How a nanobody meets the exposed F34 face of a DUF1330 domain

A phenylalanine on a β-strand is the landmark of this site: its aromatic side chain is open to a binder, with hydrophobic strand residues on one side and a helix rich in acidic residues on the other. It belongs to a DUF1330 domain-containing protein from Streptomyces, and the binder is a nanobody. Nothing here is measured in a lab: the structures are computed, and each effect is called from how a structure prediction model rates the interface.

Target sequence: MMRTSGLVPTPEQAAGLLAGEGSGEIVMVNLLKFSDRPEEYGRYEELVRERLADVGAELRWVGLVEHLVVGDPALDGWDAVALVAYPSKEAFTKMVTSGQYQEAAGYRDRGLAATVLLCCTGREGAR
Starting nanobody: QVQLVESGGGLVQAGGSLRLSCTASGYDLTIIRAAWYRQAPGKERELVAAINLRGKTTYADSVKGRFTISRDNTKNTVSLQMDSLKPEDTAVYYCNAFIFIYEELRFKNFWGQGTQVTVSS

This is the structural model for those sequences.
């Protein structure tokens, strides 16, 4: 169950992201639980593609969640995981504060019942 | 390209049954959520039934106990069994599916073209 919105950062979460030193590439790990109106999320994805390109971001991977193999059963119910790379935290911040993104974000909020967004610093290993 | 192909509509007497079918054509995809909507002349389109990837179902109050939605993931097919049909069920029925397309790594929403269901007194 999400508290308050749970779909937008709290002030503490936003401050934590911005407080870090300037950094290179980040990967945003998105856990997605679709609402009863998942087509709204589809519209969000359509609109956000150019916004990702504008800041040099890249959708790297999407997986569908089939089973919770280990964990508290209350954490079951996630539908998908998406990995989006940004060249920096500043690139991510620039995108999410743009007017074009704010319009698209409404569709995201209606298409999701819950989400977790983790800002990760690291690199892909050798492939 | 992904298309939704609907079948099973038609004319039936009140109290009768119909089974609607909807198949997602296309390459390497998974239906995340499928639904049937209906629209009678002069009315807004309304949700009739939905089923998610894990098989959880939702029904409009007006059809509970009479309609059953089901899915066959091996055939990418969603079906609506409609029993105890009433004249009020007369409408165009539309399949709706929210689909993940693996080759594109995208979630896309699709609508079928609609199939007429007519229930006579």
């Amino acid at each position: 169950m999400m508290r308050t919105s749970g779909l937008v950062p709290t002030p503490e979460q936003a401050a934590g992201l911005l407080a870090g030193e300037g950094s290179g590439e980040i990967v945003m790990v998105n856990l997605l639980k679709f609402s009863d109106r998942p087509e709204e999320y589809g519209r969000y994805e359509e609109l956000v593609r150019e916004r990702l390109a504008d800041v040099g971001a890249e959708l790297r991977w999407v997986g569908l969640v089939e089973h919770l193999v280990v964990g508290d059963p209350a954490l079951d119910g996630w539908d998908a995981v998406a990995l989006v790379a940004y060249p920096s935290k500043e690139a991510f911040t620039k995108m999410v504060t743009s007017g074009q993104y704010q319009e698209a974000a409404g569709y995201r909020d209606r298409g999701l019942a819950a989400t977790v967004l983790l800002c990760c610093t690291g690199r892909e290993g050798a492939r | 390209q992904v298309q939704l192909v609907e079948s099973g509509g038609g004319l039936v007497q009140a109290g009768g049954s119909l089974r609607l079918s909807c198949t997602a054509s296309g390459y390497d995809l998974t239906i995340i959520r499928a639904a049937w909507y209906r629209q009678a002349p002069g009315k807004e389109r309304e949700l009739v039934a939905a089923i998610n990837l894990r098989g959880k179902t939702t029904y409009a109050d007006s059809v509970k106990g009479r309609f059953t939605i089901s899915r066959d993931n091996t055939k990418n097919t969603v079906s609506l069994q409609m029993d105890s049909l009433k004249p009020e069920d007369t409408a165009v029925y539309y399949c709706n599916a929210f689909i993940f397309i693996y080759e594109e790594l995208r979630f896309k929403n699709f609508w079928g073209q609609g199939t007429q269901v007519t229930v006579s007194s």

Residues are numbered sequentially along each chain, not by an antibody scheme. The landmark is target F34. In the starting model, binder residues I32 (CDR1), F98 and F107 (both CDR3) all pack against it. F107 also reaches target Y41, E45, V62 and L64, while F100 and L105 cover the strand around V62. Polar contacts frame this core: binder R33 hydrogen-bonds to the backbone of target D36, and binder R54 in CDR2 forms a salt bridge with target D76. This nanobody is the first template.

1. Following I32M and R33N, neighboring mutations in CDR1, this binder is predicted to bind the target less tightly than the template. M32 keeps the packing of I32 on target F34 and L64. N33 still touches P38 but loses the hydrogen bond of R33 to the D36 backbone, and R54 lets go of D76. The lost polar contacts may contribute, since asparagine is shorter than arginine and uncharged. The template stays unchanged.

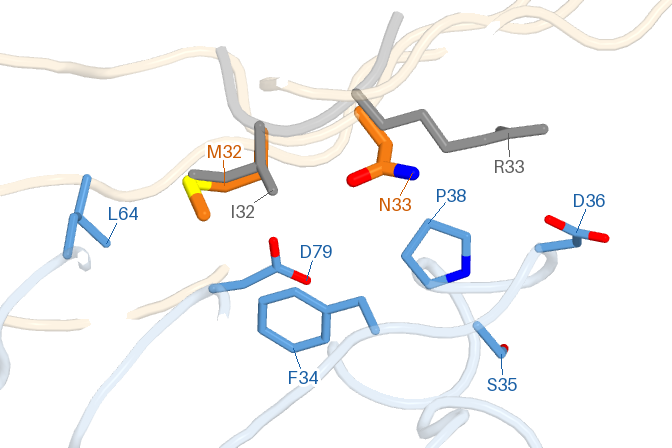
I32M and R33N in CDR1 near target residues F34, D36, P38 and L64, with the old side chains in gray, the new ones in orange and the target in blue. Dashes in these pictures mark polar contacts in a single prediction; only those that persist from model to model count as bonds in the text.

2. R33P in CDR1 and F107L in CDR3 together likely disfavor complex formation, and by a large predicted margin. In the template, R33 hydrogen-bonds to the target's D36 backbone and F107 spreads over F34, Y41, V62 and L64. The model finds no reliable placement for the mutant, so its new contacts can't be read. Proline can't replace arginine's charged, hydrogen-bonding side chain, and leucine is smaller than phenylalanine and not aromatic; either change may matter. The template is kept.

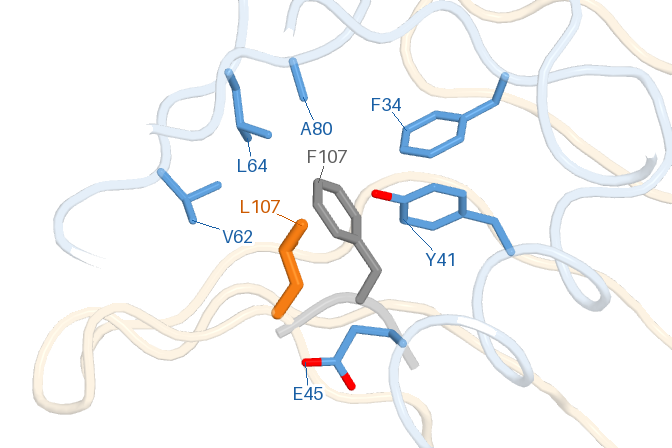
F107L in CDR3, beside target residues F34, Y41, E45, V62 and L64.

3. Given I32V in CDR1 and F98A in CDR3, the model would expect binding that is greatly diminished. Both original side chains pack on target F34; I32 also meets L64, and F98 also meets P38 and E39. No dependable pose emerges for this mutant. Alanine removes nearly all of the F98 side chain, while valine is only slightly smaller than isoleucine, so the loss at 98 is probably the heavier one, though the pair doesn't separate them. The template carries on as before.

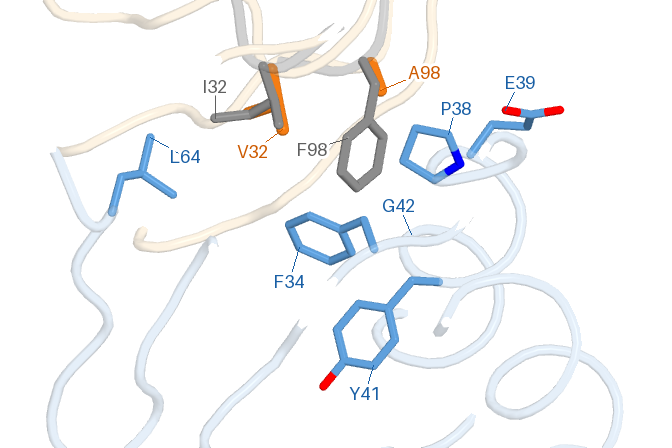
I32V and F98A, with target residues F34, P38, E39, Y41 and L64.

4. Following R33H in CDR1 and R54N in CDR2, this binder is predicted to bind the target about as tightly as the template. H33 still packs on target P38 but gives up the hydrogen bond to the D36 backbone. N54 loses the salt bridge with D76 and only grazes G77 and D79. F98 picks up contact with Y41, which may offset some of the loss. Neither arginine contact looks indispensable in this setting, which leaves the first mutant's result only partly explained. With no gain, the mutations are not adopted.

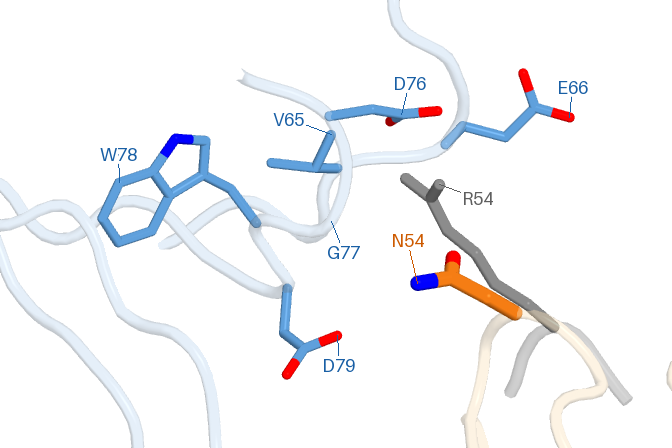
R54N in CDR2, near target residues E66, D76, G77, W78 and D79.

5. L105V and F107R, both in CDR3, likely disfavor complex formation, a plain predicted loss. V105 keeps the packing of L105 on target V62. R107 still touches F34 and gains a salt bridge with E45, but it gives up Y41, V62 and L64, along with the hydrogen bond from the binder's own backbone to E45. A charged side chain probably suits this largely hydrophobic patch poorly, even with an acidic partner nearby. The template remains.

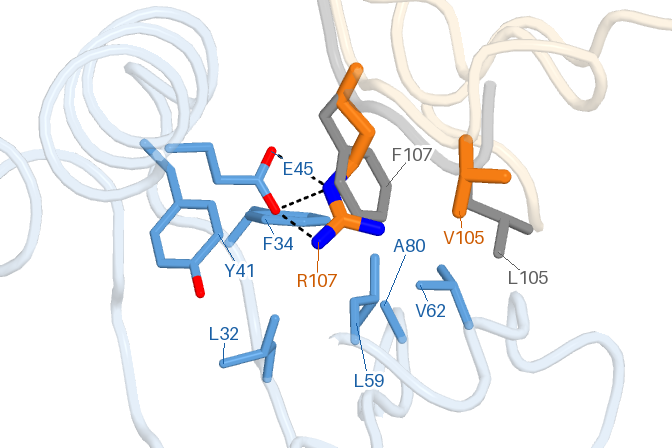
L105V and F107R in CDR3, with target residues F34, Y41, E45, L59 and V62.

6. Given F98M and R106T, again in CDR3, the model would expect binding that is greatly diminished. M98 holds on to target F34 and P38 and exchanges E39 for Y41. T106 replaces an arginine that sits close to the like-charged R49, and it hydrogen-bonds to that residue instead. On paper this looks like a fair trade, so the contacts don't explain the size of the drop. The template is retained.

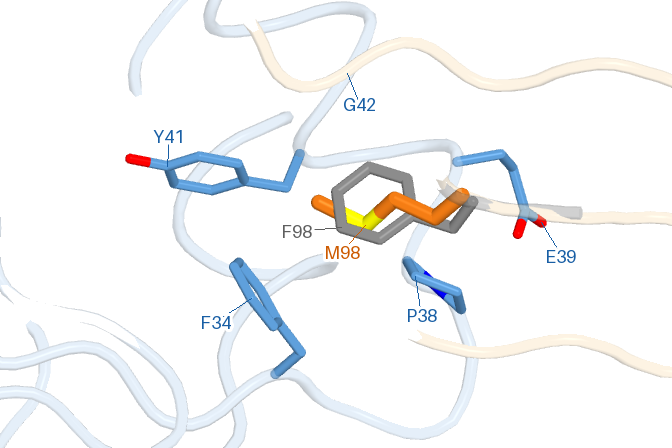
F98M in CDR3, against target residues F34, P38, E39, Y41 and G42.

7. Following Y102T and L105Y in CDR3, this binder is predicted to bind the target more tightly than the template. Y102 only grazes target L64, and T102 makes no lasting contact. Y105 keeps V62, adds L59 and W61, and its side chain hydrogen-bonds to the V62 backbone. R54 also packs on E66, while F107 loses its packing on E45. The larger aromatic side chain with a hydroxyl group is the likelier source of the gain, though the mutations aren't tested apart. Both enter the new template.

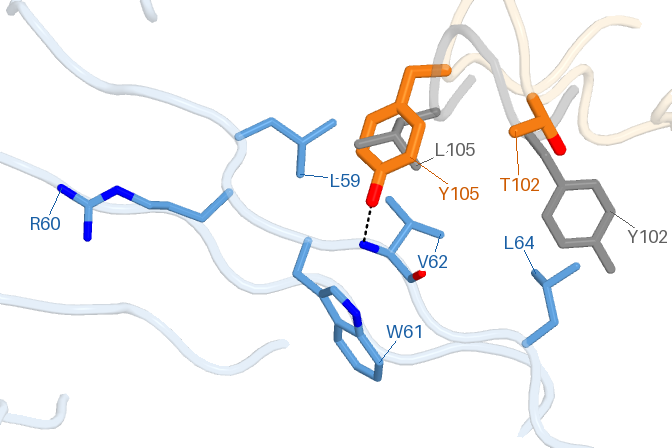
Y102T and L105Y in CDR3, near target residues L59, R60, W61, V62 and L64.

8. L53F in CDR2 and F107E in CDR3 likely disfavor complex formation, with a large predicted loss. L53 lies at the edge of the interface, barely meeting target L64 and V65, whereas F107 packs on F34, Y41, V62 and L64. The model can't settle on a pose for the mutant. Placing a negative charge among those mostly hydrophobic residues, with target E45 close by, is a plausible cause, but L53F can't be excluded. The template does not change.

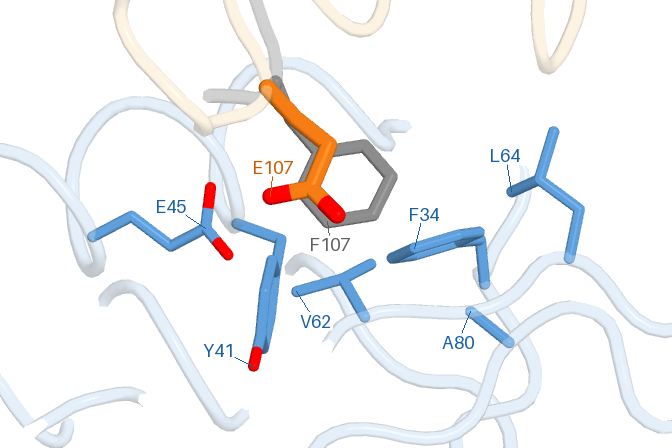
F107E in CDR3, with target residues F34, Y41, E45, V62 and L64.

9. Given I32P in CDR1 and N109D in CDR3, the model would expect binding that is improved. P32 keeps target F34 but drops L64, which binder L53 now covers along with E66. D109 still packs on E39 despite the like charge, and R54 forms a salt bridge with D79. R106 loses its packing on R49. The rearranged CDR2 contacts may account for the gain; D109 beside an acidic residue doesn't obviously help. Both mutations join the template.

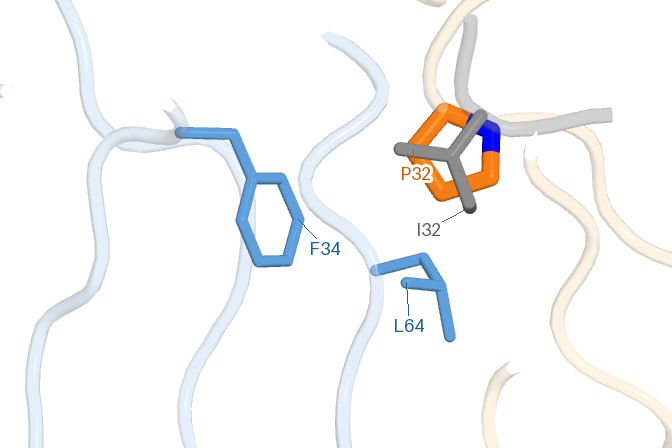
I32P in CDR1, against target residues F34 and L64.

10. Following P32I in CDR1, which restores the original residue, and Y105W in CDR3, this binder is predicted to bind the target less tightly than the template. I32 regains target L64 beside F34. W105 covers L59, W61 and V62 and adds R60, but the hydrogen bond to the V62 backbone is gone. L53 leaves E66, and R54 loses its salt bridge with D79. Lost polar contacts probably outweigh the extra packing. P32 and Y105 therefore stay in the template.

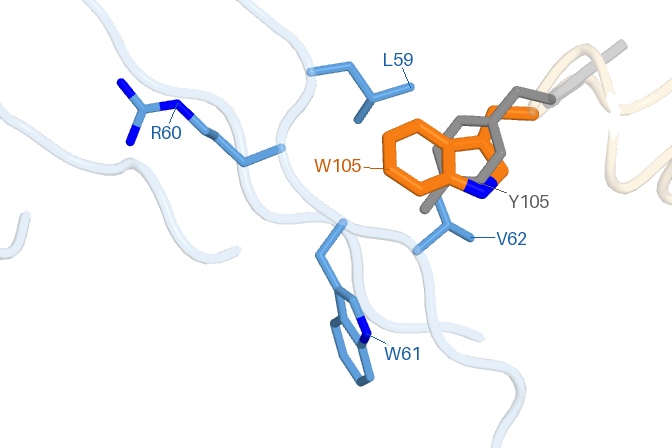
Y105W in CDR3, over target residues L59, R60, W61 and V62.

11. T58S in CDR2 and F98L in CDR3 likely favor complex formation, a plain predicted gain. T58 has no steady partner, while S58 hydrogen-bonds to target D36. L98 keeps F34 and P38 and takes up Y41 in place of E39 and G42. R33 now packs on F34 and D36 and hydrogen-bonds to the S35 backbone, though L53 and R54 give up some contacts. The added polar contacts around D36 may drive the gain, but the two mutations can't be credited separately. Both are carried forward in the template.

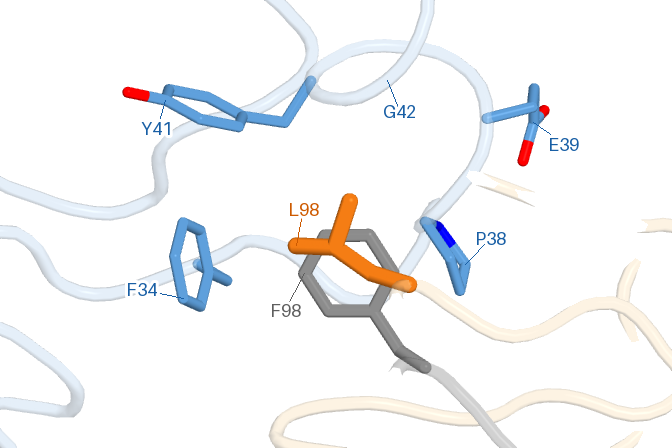
F98L in CDR3, with target residues F34, P38, E39, Y41 and G42.

12. Given A35D in CDR1 and F107Q in CDR3, the model would expect binding that is greatly diminished. In the template, the small A35 packs on target P38, and F107 lies across F34, Y41, V62 and L64. The mutant has no trustworthy pose. Both mutations put polar groups where the template has hydrophobic contact, which is a likely reason for the loss, without showing which one costs more. The template stands.

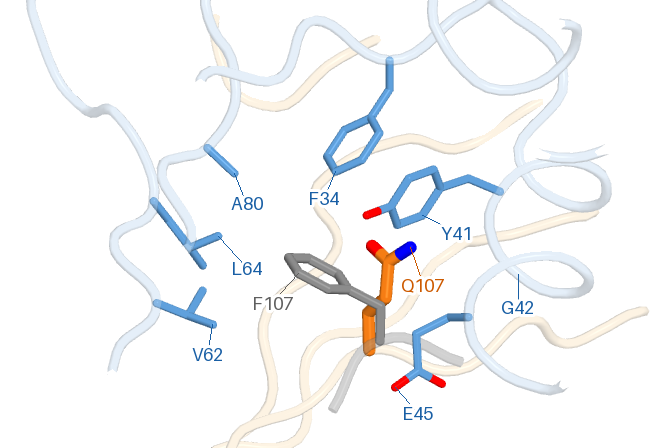
F107Q in CDR3, with the variant laid onto the earlier design's pose, near target residues F34, Y41, E45, V62 and L64.

13. Following L98Q and F100L in CDR3, this binder is predicted to bind the target far less tightly than the template. L98 packs on target F34, P38 and Y41, and F100 packs on V62. The model offers no clear position for either replacement. Glutamine's polar amide is probably a poor match for the surface under L98, while F100L keeps a hydrophobic side chain but loses the aromatic ring. Neither mutation is taken up.

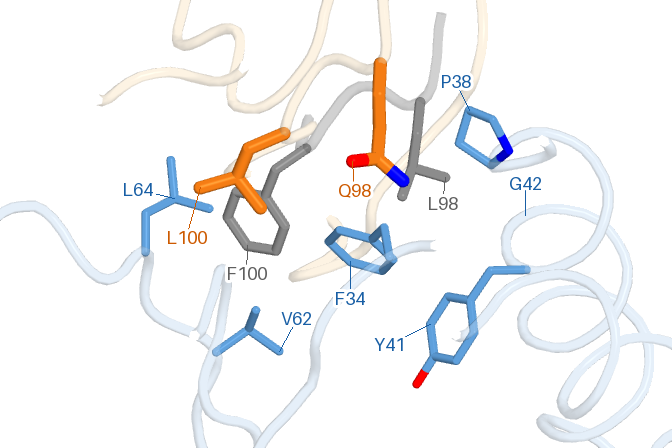
L98Q and F100L in CDR3, with target residues F34, P38, Y41, V62 and L64.

14. A34E in CDR1 and N96Q in CDR3 likely disfavor complex formation, by a large predicted margin. A34 merely brushes target P38, and E34 finds no steady partner. N96 packs on P38 and its side chain hydrogen-bonds to the E39 backbone; the longer Q96 loses that bond and most of the packing. R33 also loses F34 and D36, and A35 loses P38. Losing the N96 hydrogen bond is a reasonable suspect, though A34E may disturb the same region. The template holds.

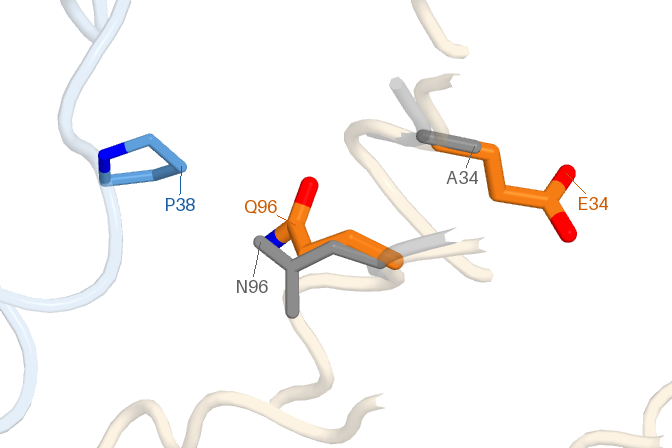
A34E and N96Q around target residue P38, with the old binder laid onto the new pose.

15. Given A34Y in CDR1 and F107G in CDR3, the model would expect binding that is greatly diminished. A34 is small and barely meets target P38, while F107 covers F34, Y41, V62 and L64. No credible pose comes back for the mutant. Glycine has no side chain to cover that patch, which probably accounts for much of the loss, though the bulk of Y34 may add to it. The template persists.

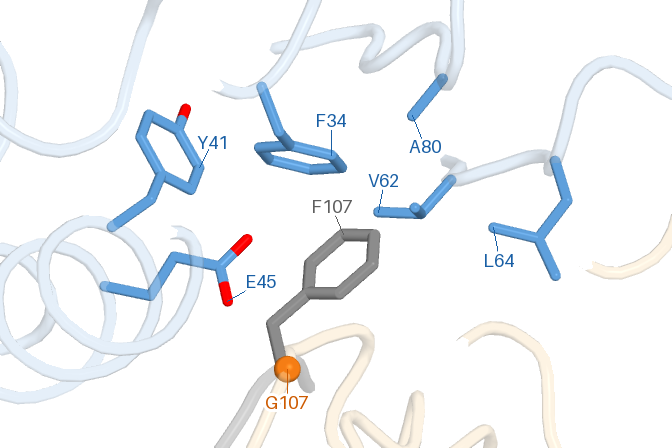
F107G in CDR3, beside target residues F34, Y41, E45, V62 and L64.

16. Following S58N in CDR2 and D109Y in CDR3, this binder is predicted to bind the target less tightly than the template. N58 keeps the hydrogen bond to target D36. Y109 keeps E39 and G42 and adds R43. The only contact lost is the packing of R33 on D36, so the contacts offer little explanation for the drop. S58 and D109 remain in the template.

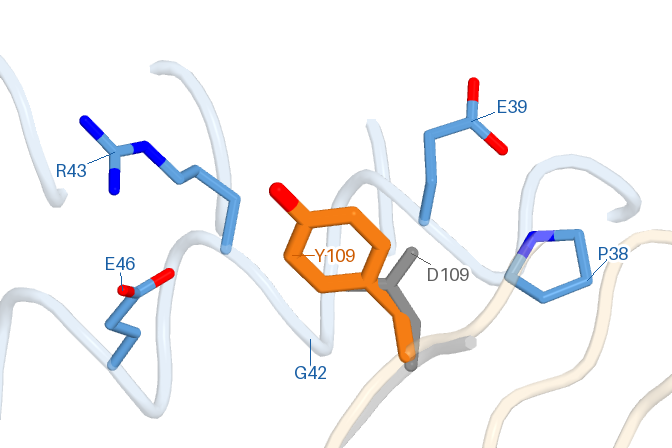
D109Y in CDR3, near target residues P38, E39, G42, R43 and E46.

17. P32E in CDR1 and L53Y in CDR2 likely disfavor complex formation, a plain predicted loss. E32 still packs on target F34 but sits close to the like-charged D79. Y53 packs on E66, where L53 only grazes L64, V65 and E66. R33 gains a salt bridge with D79, yet the mutant still falls short. Repulsion between E32 and D79 may be part of the reason. The template is not altered.

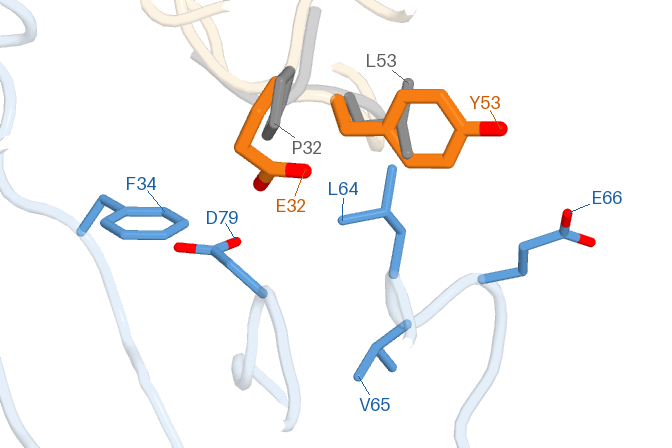
P32E and L53Y, with target residues F34, L64, V65, E66 and D79.

18. Given P32G in CDR1 and D109S in CDR3, the model would expect binding that is greatly diminished. G32 has no side chain to set against target F34, and S109 keeps E39 but loses G42. Elsewhere, R106 loses its salt bridge with E45, and F107 exchanges V62 for A80. The missing hydrophobic contact at 32 probably contributes, alongside the lost salt bridge. The template is left as it is.

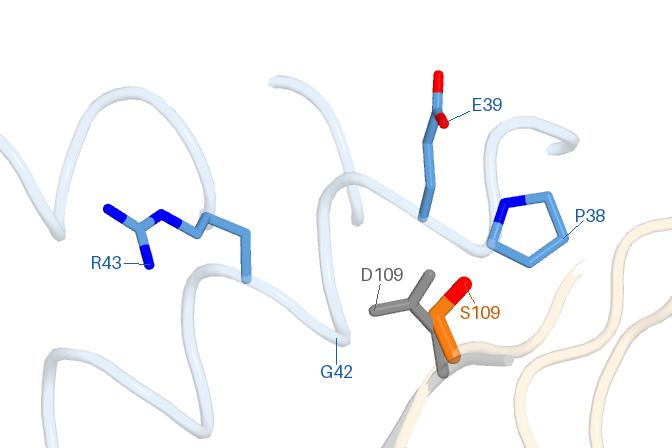
D109S in CDR3, near target residues P38, E39, G42 and R43.

The best design is therefore the template formed by the eleventh mutant, which carries I32P, T58S, F98L, Y102T, L105Y and N109D. Its interface is modelled with confidence, and its predicted binding is far better than that of the starting nanobody.

Final nanobody: QVQLVESGGGLVQAGGSLRLSCTASGYDLTIPRAAWYRQAPGKERELVAAINLRGKTSYADSVKGRFTISRDNTKNTVSLQMDSLKPEDTAVYYCNALIFITEEYRFKDFWGQGTQVTVSS

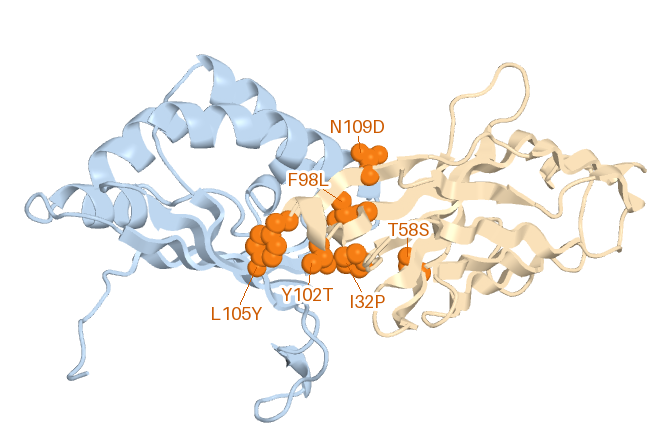
The whole final complex, with the target in pale blue, the binder in pale orange and the side chains that differ from the start as orange spheres.

What this target wants, as far as the predictions go, is a hydrophobic CDR3 core set against F34 and the V62 strand, framed by well-placed polar contacts. Binder position 107 carries the center, and the predictions favor phenylalanine there: leucine, arginine, glutamate, glutamine and glycine all appear in weaker mutants, though always beside a second mutation. Position 98 favors leucine over the original phenylalanine, while alanine, methionine and glutamine all accompany large losses. Position 105 favors tyrosine, which combines aromatic packing with a hydrogen bond to the V62 backbone; valine and tryptophan fare worse in their pairs.

Around that core, proline at 32 is the best choice seen against F34, and glutamate, close to D79, looks unwise. N96 is worth keeping for its hydrogen bond to the E39 backbone, as is S58 for its bond to D36, although N58 keeps that bond in a weaker mutant. R33 and R54 engage the acidic loops in the final model, but the even result with H33 and N54 in the starting background suggests some tolerance. R106 pairs with E45, and its one replacement, threonine, comes with a large loss. Aspartate at 109 is favored for reasons the contacts don't make clear.

The main things to avoid are charged or polar side chains in the hydrophobic core, and large or charged replacements for the small A34 and A35 beside P38. Because the mutations are made in pairs, each of these preferences is a lead to test singly, not a settled rule.